A minibinder against an IS200-like transposase domain

A tyrosine on one strand of the target, a transposase IS200-like domain-containing protein from Methylobacter, offered the binder both a ring to lean on and a backbone to pair with. All structures and binding outcomes here were predicted by computation, and none was measured in an experiment.

Target sequence: MPSRRVAADLNAGTYYLTLTIQRWYYLFDRHNRWQILAESLRYCQENKGLELNGYVFMLNHLHLIATSPDMAGFLRDFKRFTSVKFKNNLETTEPSVLKLFVDDDGKYRFWIDTKPVSP

Starting binder sequence: MEDEVELPPGVDLEKVKKAVKKKVKGNKIISSLFDLMFKDVIESVEREKKKGISGRVKLGVQDALSKELRKELKKELEEIRNE

Predicted structure:
């Protein structure tokens, strides 16, 4: 079933976003994994037109207040960038944990669906 | 990110919210979104503490906010360190 709110509501604008790791796993509790988030956000600021008004990194999710010309594109790219980096980091730091994020198709999935709040 | 501040688990998040809100009060949209974000953050930290988890967070703000935020938080961070 399509998610009309997520696809239809994510255009240019300012949003409050919460991005959560699958299973609410405490992925960011160790191995400097907050840095993966910070680096990926910086890349989006430099290359994707993202403006960050503020953010909070927690141990299993993050909150963003952000402005983008294409918020859906930002979310897609950010989730893709971080997923590659999570996989690479877990392969060397905690390979047994990586197995928690393999879906039924054998693909890696780290993020739960995002629930944006617009003004 | 140069304007990041890692907040230890004992920090007073209401003080952090107040400091951030002071710097964004000229923008009602952004200010109201920070209200929602801090409400969620405070609730999440409270849940983590009940589970025995550290509750530590990293806060990032636009450059213009970080210097004043660091000054206001310096006292809180020194108090936690000395306990």
């Amino acid at each position: 079933m399509p998610s009309r709110r997520v696809a239809a509501d994510l255009n240019a604008g300012t949003y409050y976003l919460t991005l959560t790791i699958q299973r609410w796993y405490y992925l960011f509790d160790r191995h400097n994994r907050w840095q993966i988030l910070a680096e990926s956000l910086r890349y989006c600021q430099e290359n994707k037109g993202l403006e960050l008004n503020g953010y909070v990194f927690m141990l299993n999710h993050l909150h963003l207040i952000a402005t983008s010309p294409d918020m859906a594109g930002f979310l897609r790219d950010f989730k893709r960038f971080t997923s590659v980096k999570f996989k690479n980091n877990l392969e060397t730091t905690e390979p047994s944990v990586l197995k928690l994020f393999v879906d039924d198709d054998g693909k890696y999935r780290f993020w739960i669906d995002t629930k944006p709040v617009s003004p | 990110m140069e304007d990041e501040v890692e907040l230890p688990p004992g920090v007073d998040l209401e003080k952090v919210k107040k400091a951030v809100k002071k710097k964004v009060k000229g923008n009602k949209i952004i200010s109201s979104l920070f209200d929602l974000m801090f409400k969620d953050v405070i609730e999440s930290v409270e849940r983590e503490k009940k589970k025995g988890i550290s509750g530590r967070v990293k806060l990032g703000v636009q450059d213009a906010l970080s210097k004043e935020l660091r000054k206001e938080l310096k006292k809180e961070l020194e108090e936690i360190r000395n306990e």

That tyrosine was target Y55. In the starting design, a short strand of the 83-residue binder made backbone hydrogen bonds with target Y55 and F57. The binder's second helix lay across target Y16, V56, M58, H63 and I65, and its N-terminal loop reached target W34 and Y55. All mutations below were in the binder, and each candidate was made from the best design so far.

1. K58S+G60P changed the binder strand. K58 had rested against target W34 and F57 and paired with the F57 backbone, while G60 had paired with target Y55. For this candidate, predicted binding was lower, and the starting design was kept. Both backbone hydrogen bonds disappeared, and the new residues only grazed the target. Proline has no amide hydrogen and suits a paired strand poorly, a likely cause, although its effect was not separated from the serine's.

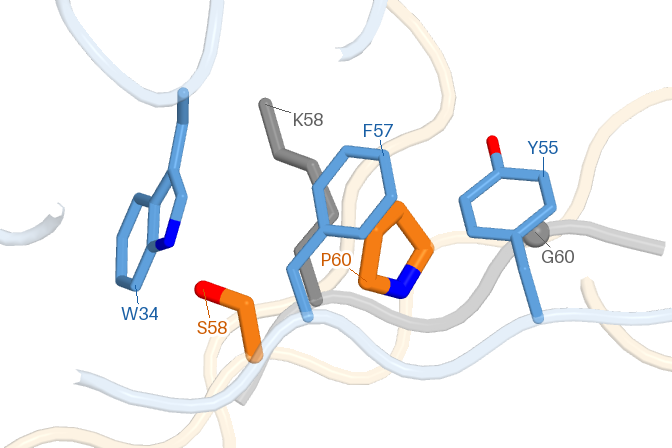
K58S+G60P is shown with old side chains in gray, new ones in orange, and target W34, Y55 and F57 in blue. Dashes in these pictures mark polar contacts in a single prediction; a bond that most other predictions lack is treated as absent in the text.

2. L36I altered a second-helix leucine that lay against target Y16. Against the best design so far, it was predicted to leave binding essentially unchanged, and it was not kept. Isoleucine met the same ring, suggesting that either branched hydrocarbon could serve.

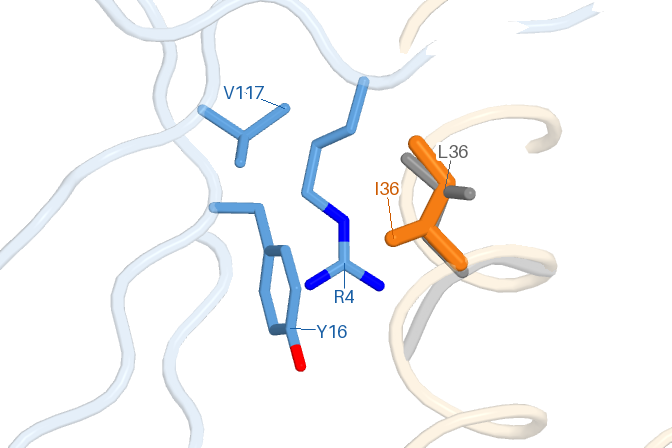
L36I is shown with target R4, Y16 and V117.

3. E4Q removed the charge from an N-terminal loop residue that touched target Y55 and hydrogen-bonded to it. Once it was made, the binder was expected to grip about as tightly as before, so E4 stayed. Glutamine preserved both interactions, which apparently needed no negative charge.

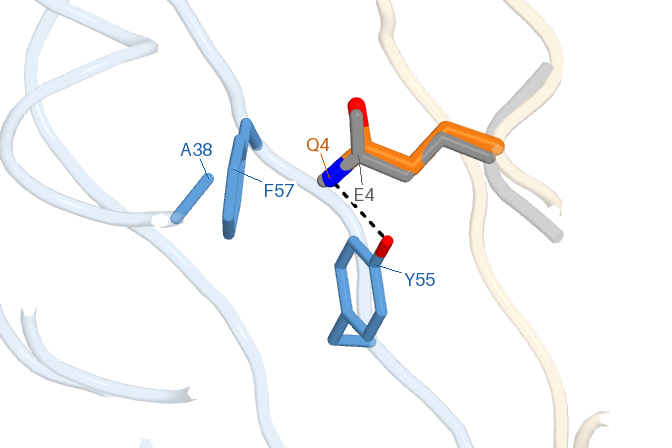
E4Q is shown with target A38, Y55 and F57.

4. L33V+R56D combined a helix mutation with a loop mutation. L33 had contacted target I65. R56 had lain against target W34 and L59 and held target D29 through a salt bridge and a hydrogen bond to its backbone. The pair was predicted to hinder binding severely and was dropped. The binder could no longer be placed reliably. Valine may have been too short, or aspartate may have been repelled by target D29, but neither was tested alone.

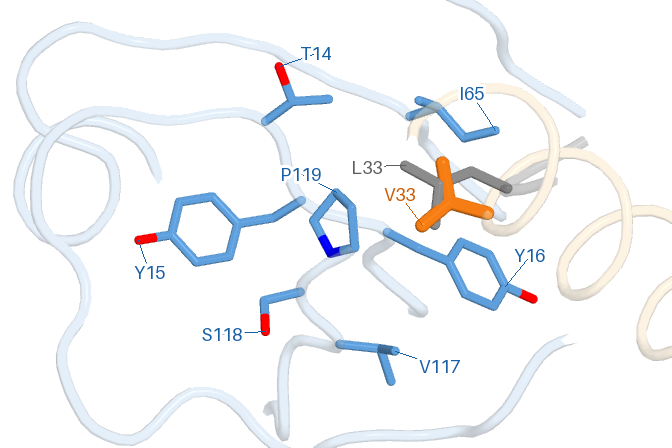
L33V is shown with target residues including Y16, I65 and P119.

5. F34Y added a hydroxyl to a second-helix ring that sat on target G54 and I65. The variant was computed to be neither clearly stronger nor weaker and was set aside. Tyrosine stayed on target I65 and hydrogen-bonded to the backbone of target N53, but no longer sat on G54. The polar gain may have offset the lost packing.

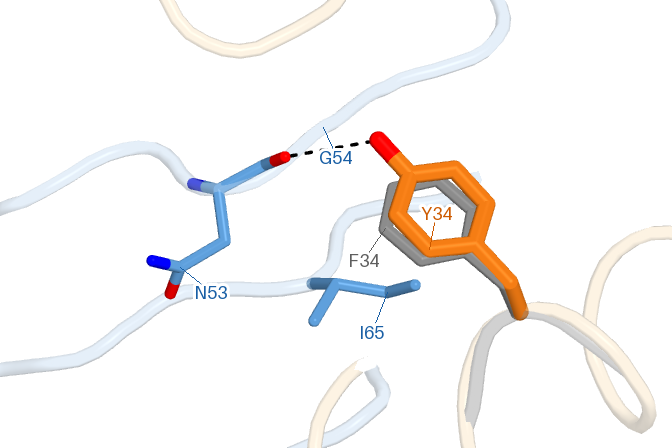
F34Y is shown with target N53, G54 and I65.

6. G55S changed a glycine in the loop before the binder strand, where it had no lasting contact with the target. The mutation seemed to enhance predicted affinity, and this became the best design so far. Serine made no lasting contact either, and some interactions elsewhere vanished, including the salt bridge from binder R56 to target D29. The contacts did not explain the gain, though serine may have restrained a flexible loop.

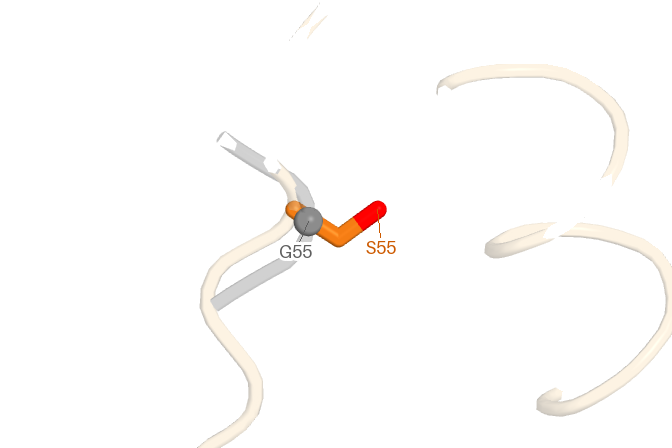
G55S is shown with no target residue near enough to draw.

7. M37N+V45L changed the second helix. M37 had nestled among target Y16, V56, H63 and I65, whereas V45 had only brushed target M58. Predicted binding was far lower, and the pair was discarded. No dependable model of the complex emerged. A short polar amide on a largely hydrophobic patch was a plausible cause, but a contribution from V45L could not be excluded.

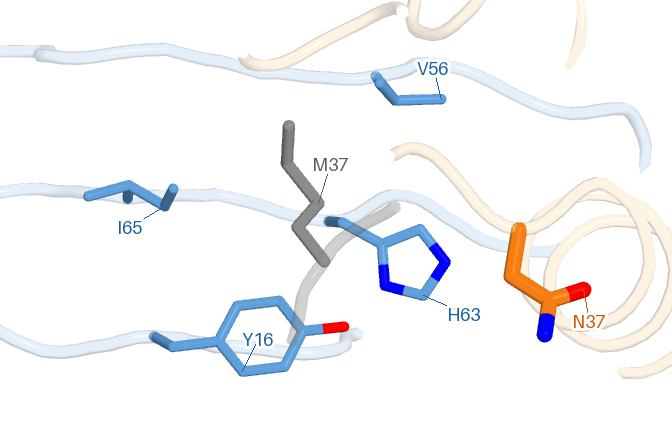
M37N is shown with target Y16, V56, H63 and I65, with the variant laid onto the earlier design's pose.

8. E48Y+I53Y introduced two aromatic rings. Helix residue E48 had skimmed target Y26, M58 and N60, and loop residue I53 had leaned on target Y26. Against the best design so far, the result was predicted to be a poorer binder and was not kept. Binder Y48 contacted target Y26, M58 and L59 and hydrogen-bonded to N60 and the L59 backbone, while binder Y53 stayed on target Y26. However, binder S44 lost target M58 and binder R56 lost target L59, so the rings may have displaced useful neighbors.

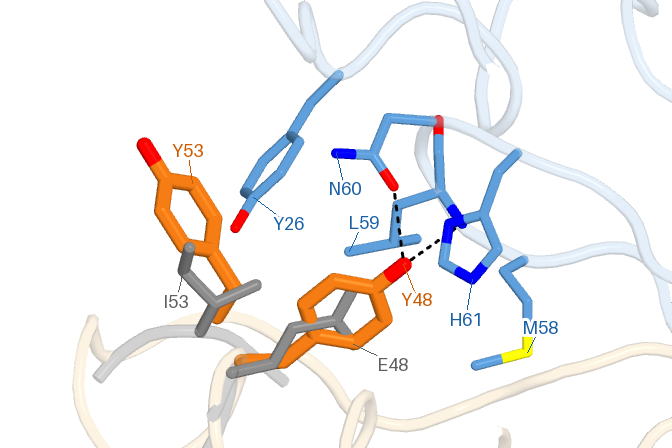
E48Y+I53Y is shown with target Y26, M58, L59, N60 and H61.

9. E83Q neutralized the side chain of the binder's last residue, which had no stable target contact. The modelled grip was about as tight as before, and E83 was retained. Glutamine also stayed off the target, which probably explained the lack of effect.

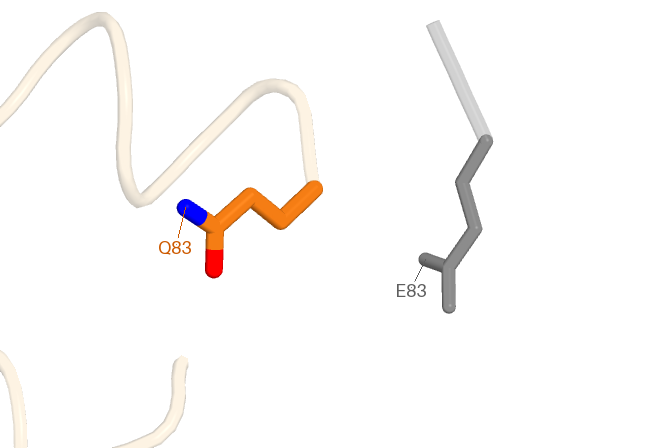
E83Q is shown with the old binder laid onto the new pose and no target residue near enough to draw.

10. S44Q lengthened a second-helix residue that touched target M58 and hydrogen-bonded to target H61. For this binder it was predicted to be binding-neutral, and it was not adopted. Glutamine lay against both residues without the hydrogen bond, perhaps an even exchange.

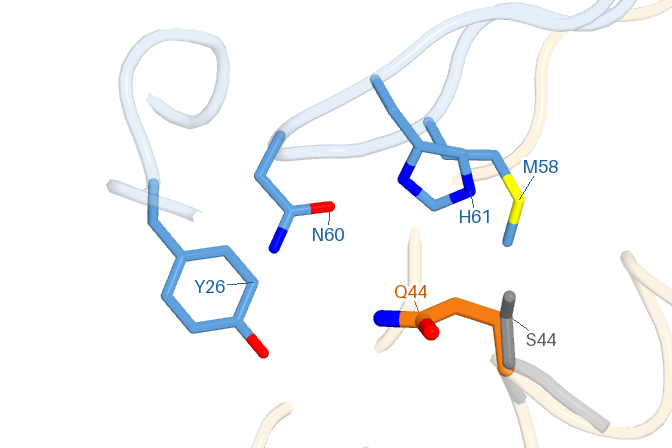
S44Q is shown with target Y26, M58, N60 and H61.

11. S54D put a charge on a loop residue in glancing contact with target L59. The variant was modelled as neither a stronger nor a weaker binder, so S54 stayed. Aspartate made the same marginal contact, suggesting that this position contributed little.

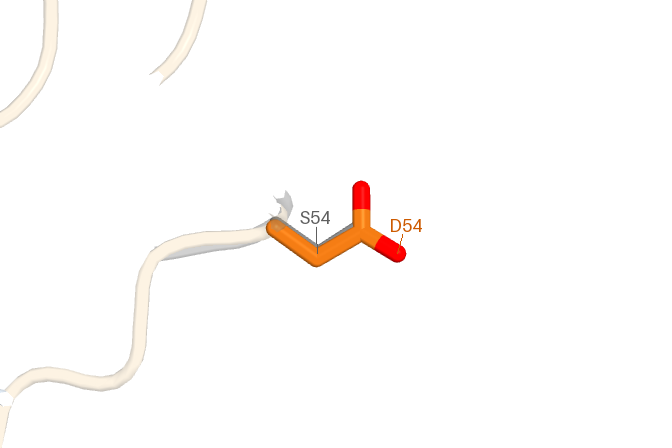
S54D is shown with no target residue near enough to draw.

12. I29E+M37L changed two second-helix residues. I29 had touched target P119, and M37 had covered target Y16, V56, H63 and I65. The pair appeared to enhance computed affinity and joined G55S in the best design so far. Both new residues kept their predecessors' partners. Elsewhere, binder L59, Q62 and D63 gained contacts with target V56, Y55 and E51, respectively. Leucine may have seated the helix in a way that let the strand settle closer, but neither mutation could be credited alone.

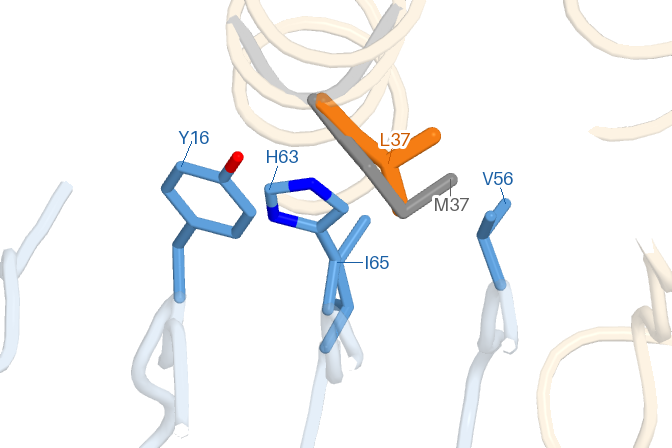
M37L is shown with target Y16, V56, H63 and I65.

13. S32E+V57F changed helix residue S32, which had no persistent target contact, and loop residue V57, which had lightly met target W34, V56, F57 and M58. Predicted binding was much lower, and both mutations were dropped. Glutamate stayed off the target, while phenylalanine pressed on target V56 and M58. Binder L59 lost target V56, and binder D63 lost its packing and backbone pairing with target L52. The bulky ring may have shifted the strand and the loop beyond it, although S32E could also have mattered.

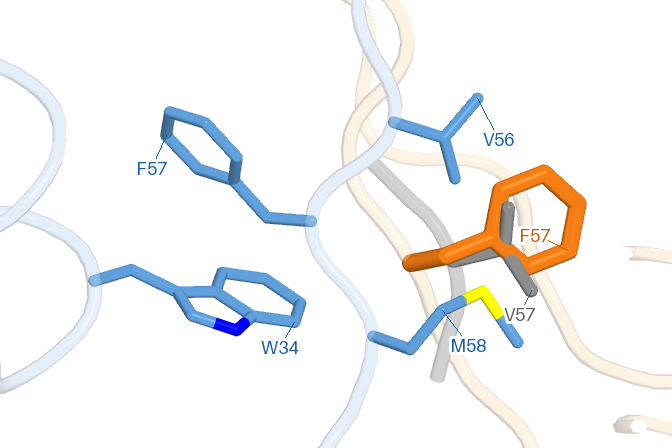
V57F is shown with target W34, V56, F57 and M58.

14. G60L gave a side chain to the strand glycine paired with target Y55. It was predicted to make a poorer binder than the best design so far and was rejected. Leucine kept the backbone hydrogen bond and added packing against target Y55, but binder F34, L59 and Q62 lost their contacts with target G54, V56 and Y55, respectively. Glycine probably left room for these residues to approach.

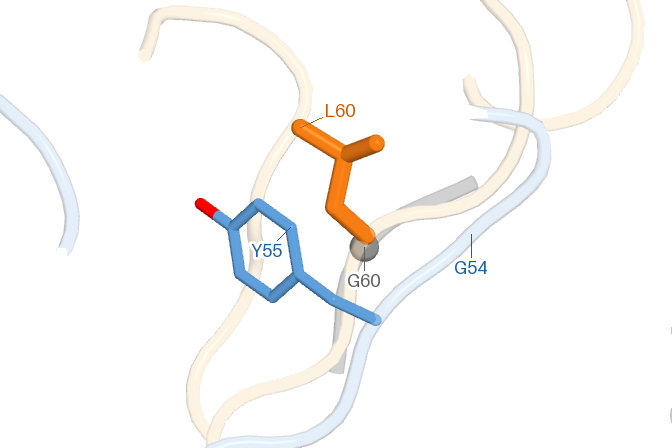
G60L is shown with target G54 and Y55.

15. V61L enlarged the next strand residue, which had only just reached target N53 and G54. Once it was made, the binder was expected to grip more loosely, so V61 stayed. Leucine still made only faint contact, and binder L59, Q62 and D63 lost the packing gained in candidate 12. Extra bulk may again have disturbed the strand's fit.

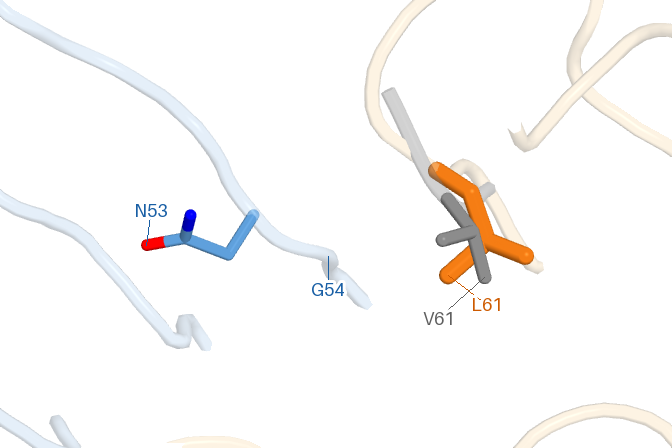
V61L is shown with target N53 and G54.

16. V41Q replaced a second-helix valine that rested on target V56 and M58. It was predicted to hinder binding greatly and was discarded. Glutamine kept target V56 but lost M58. Binder S44 also came off target M58, and binder L59 and Q62 lost packing. A longer, polar side chain probably fitted poorly against this nonpolar surface.

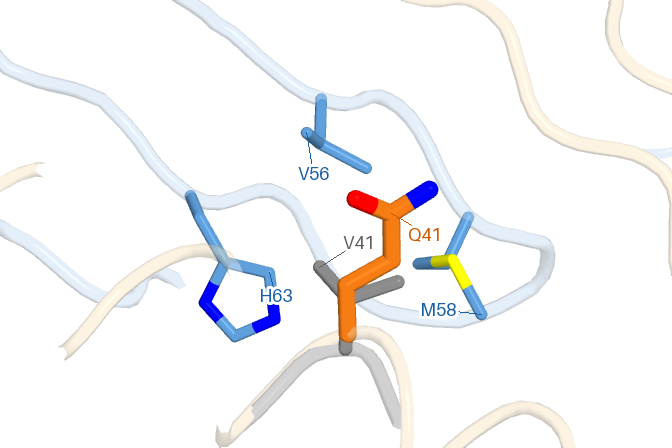
V41Q is shown with target V56, M58 and H63.

17. D40N neutralized a second-helix aspartate that formed a salt bridge with target R4 and both touched and hydrogen-bonded to target Y16. The variant was computed to be about as strong as the best design so far and was not carried forward. Asparagine kept only the hydrogen bond, suggesting that the salt bridge added little.

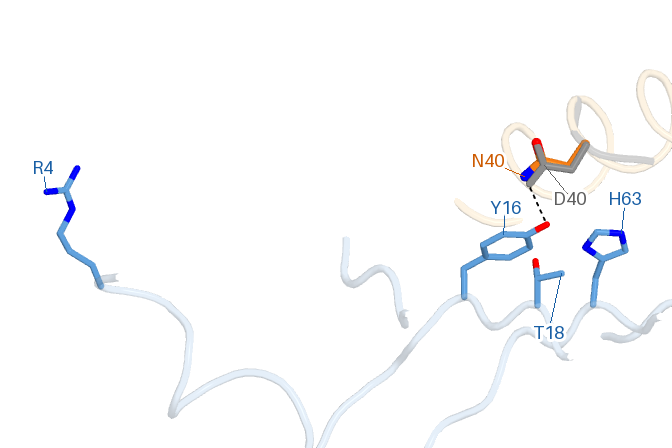
D40N is shown with target R4, Y16, T18 and H63.

The best design overall was candidate 12, carrying I29E+M37L+G55S. It was predicted to bind far better than the starting design, and its interface was modelled with confidence.

Final binder sequence: MEDEVELPPGVDLEKVKKAVKKKVKGNKEISSLFDLLFKDVIESVEREKKKGISSRVKLGVQDALSKELRKELKKELEEIRNE

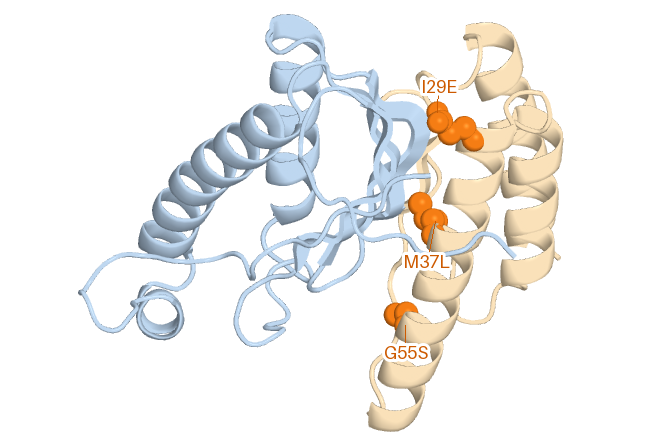
The whole final complex is shown with the target in pale blue, the binder in pale orange, and side chains that differ from the start as orange spheres.

The predictions favored a helix presenting nonpolar side chains to target Y16, V56, M58 and I65. Binder L33, F34, L36, L37 and V41 supplied that face, with isoleucine tolerated at 36 and tyrosine at 34. Candidates with a polar amide at 41, or at 37 alongside V45L, fared far worse. The polar contacts were more forgiving: binder positions 4 and 40 accepted amides that kept their hydrogen bonds to target Y55 and Y16, and position 44 accepted glutamine.

The predictions also favored a closely fitted backbone, with binder K58, G60, Q62 and D63 paired to target F57, Y55, N53 and L52. The preferred design had serine at binder position 55, arginine at 56, glycine at 60 and valine at 57 and 61. The results argued against larger side chains at 60 and 61 and, less directly because the mutations came in pairs, against proline in the strand, aspartate at 56 and aromatic rings at 48, 53 and 57. Added bulk was disfavored where it cost neighboring residues their contacts, even when it made new ones of its own.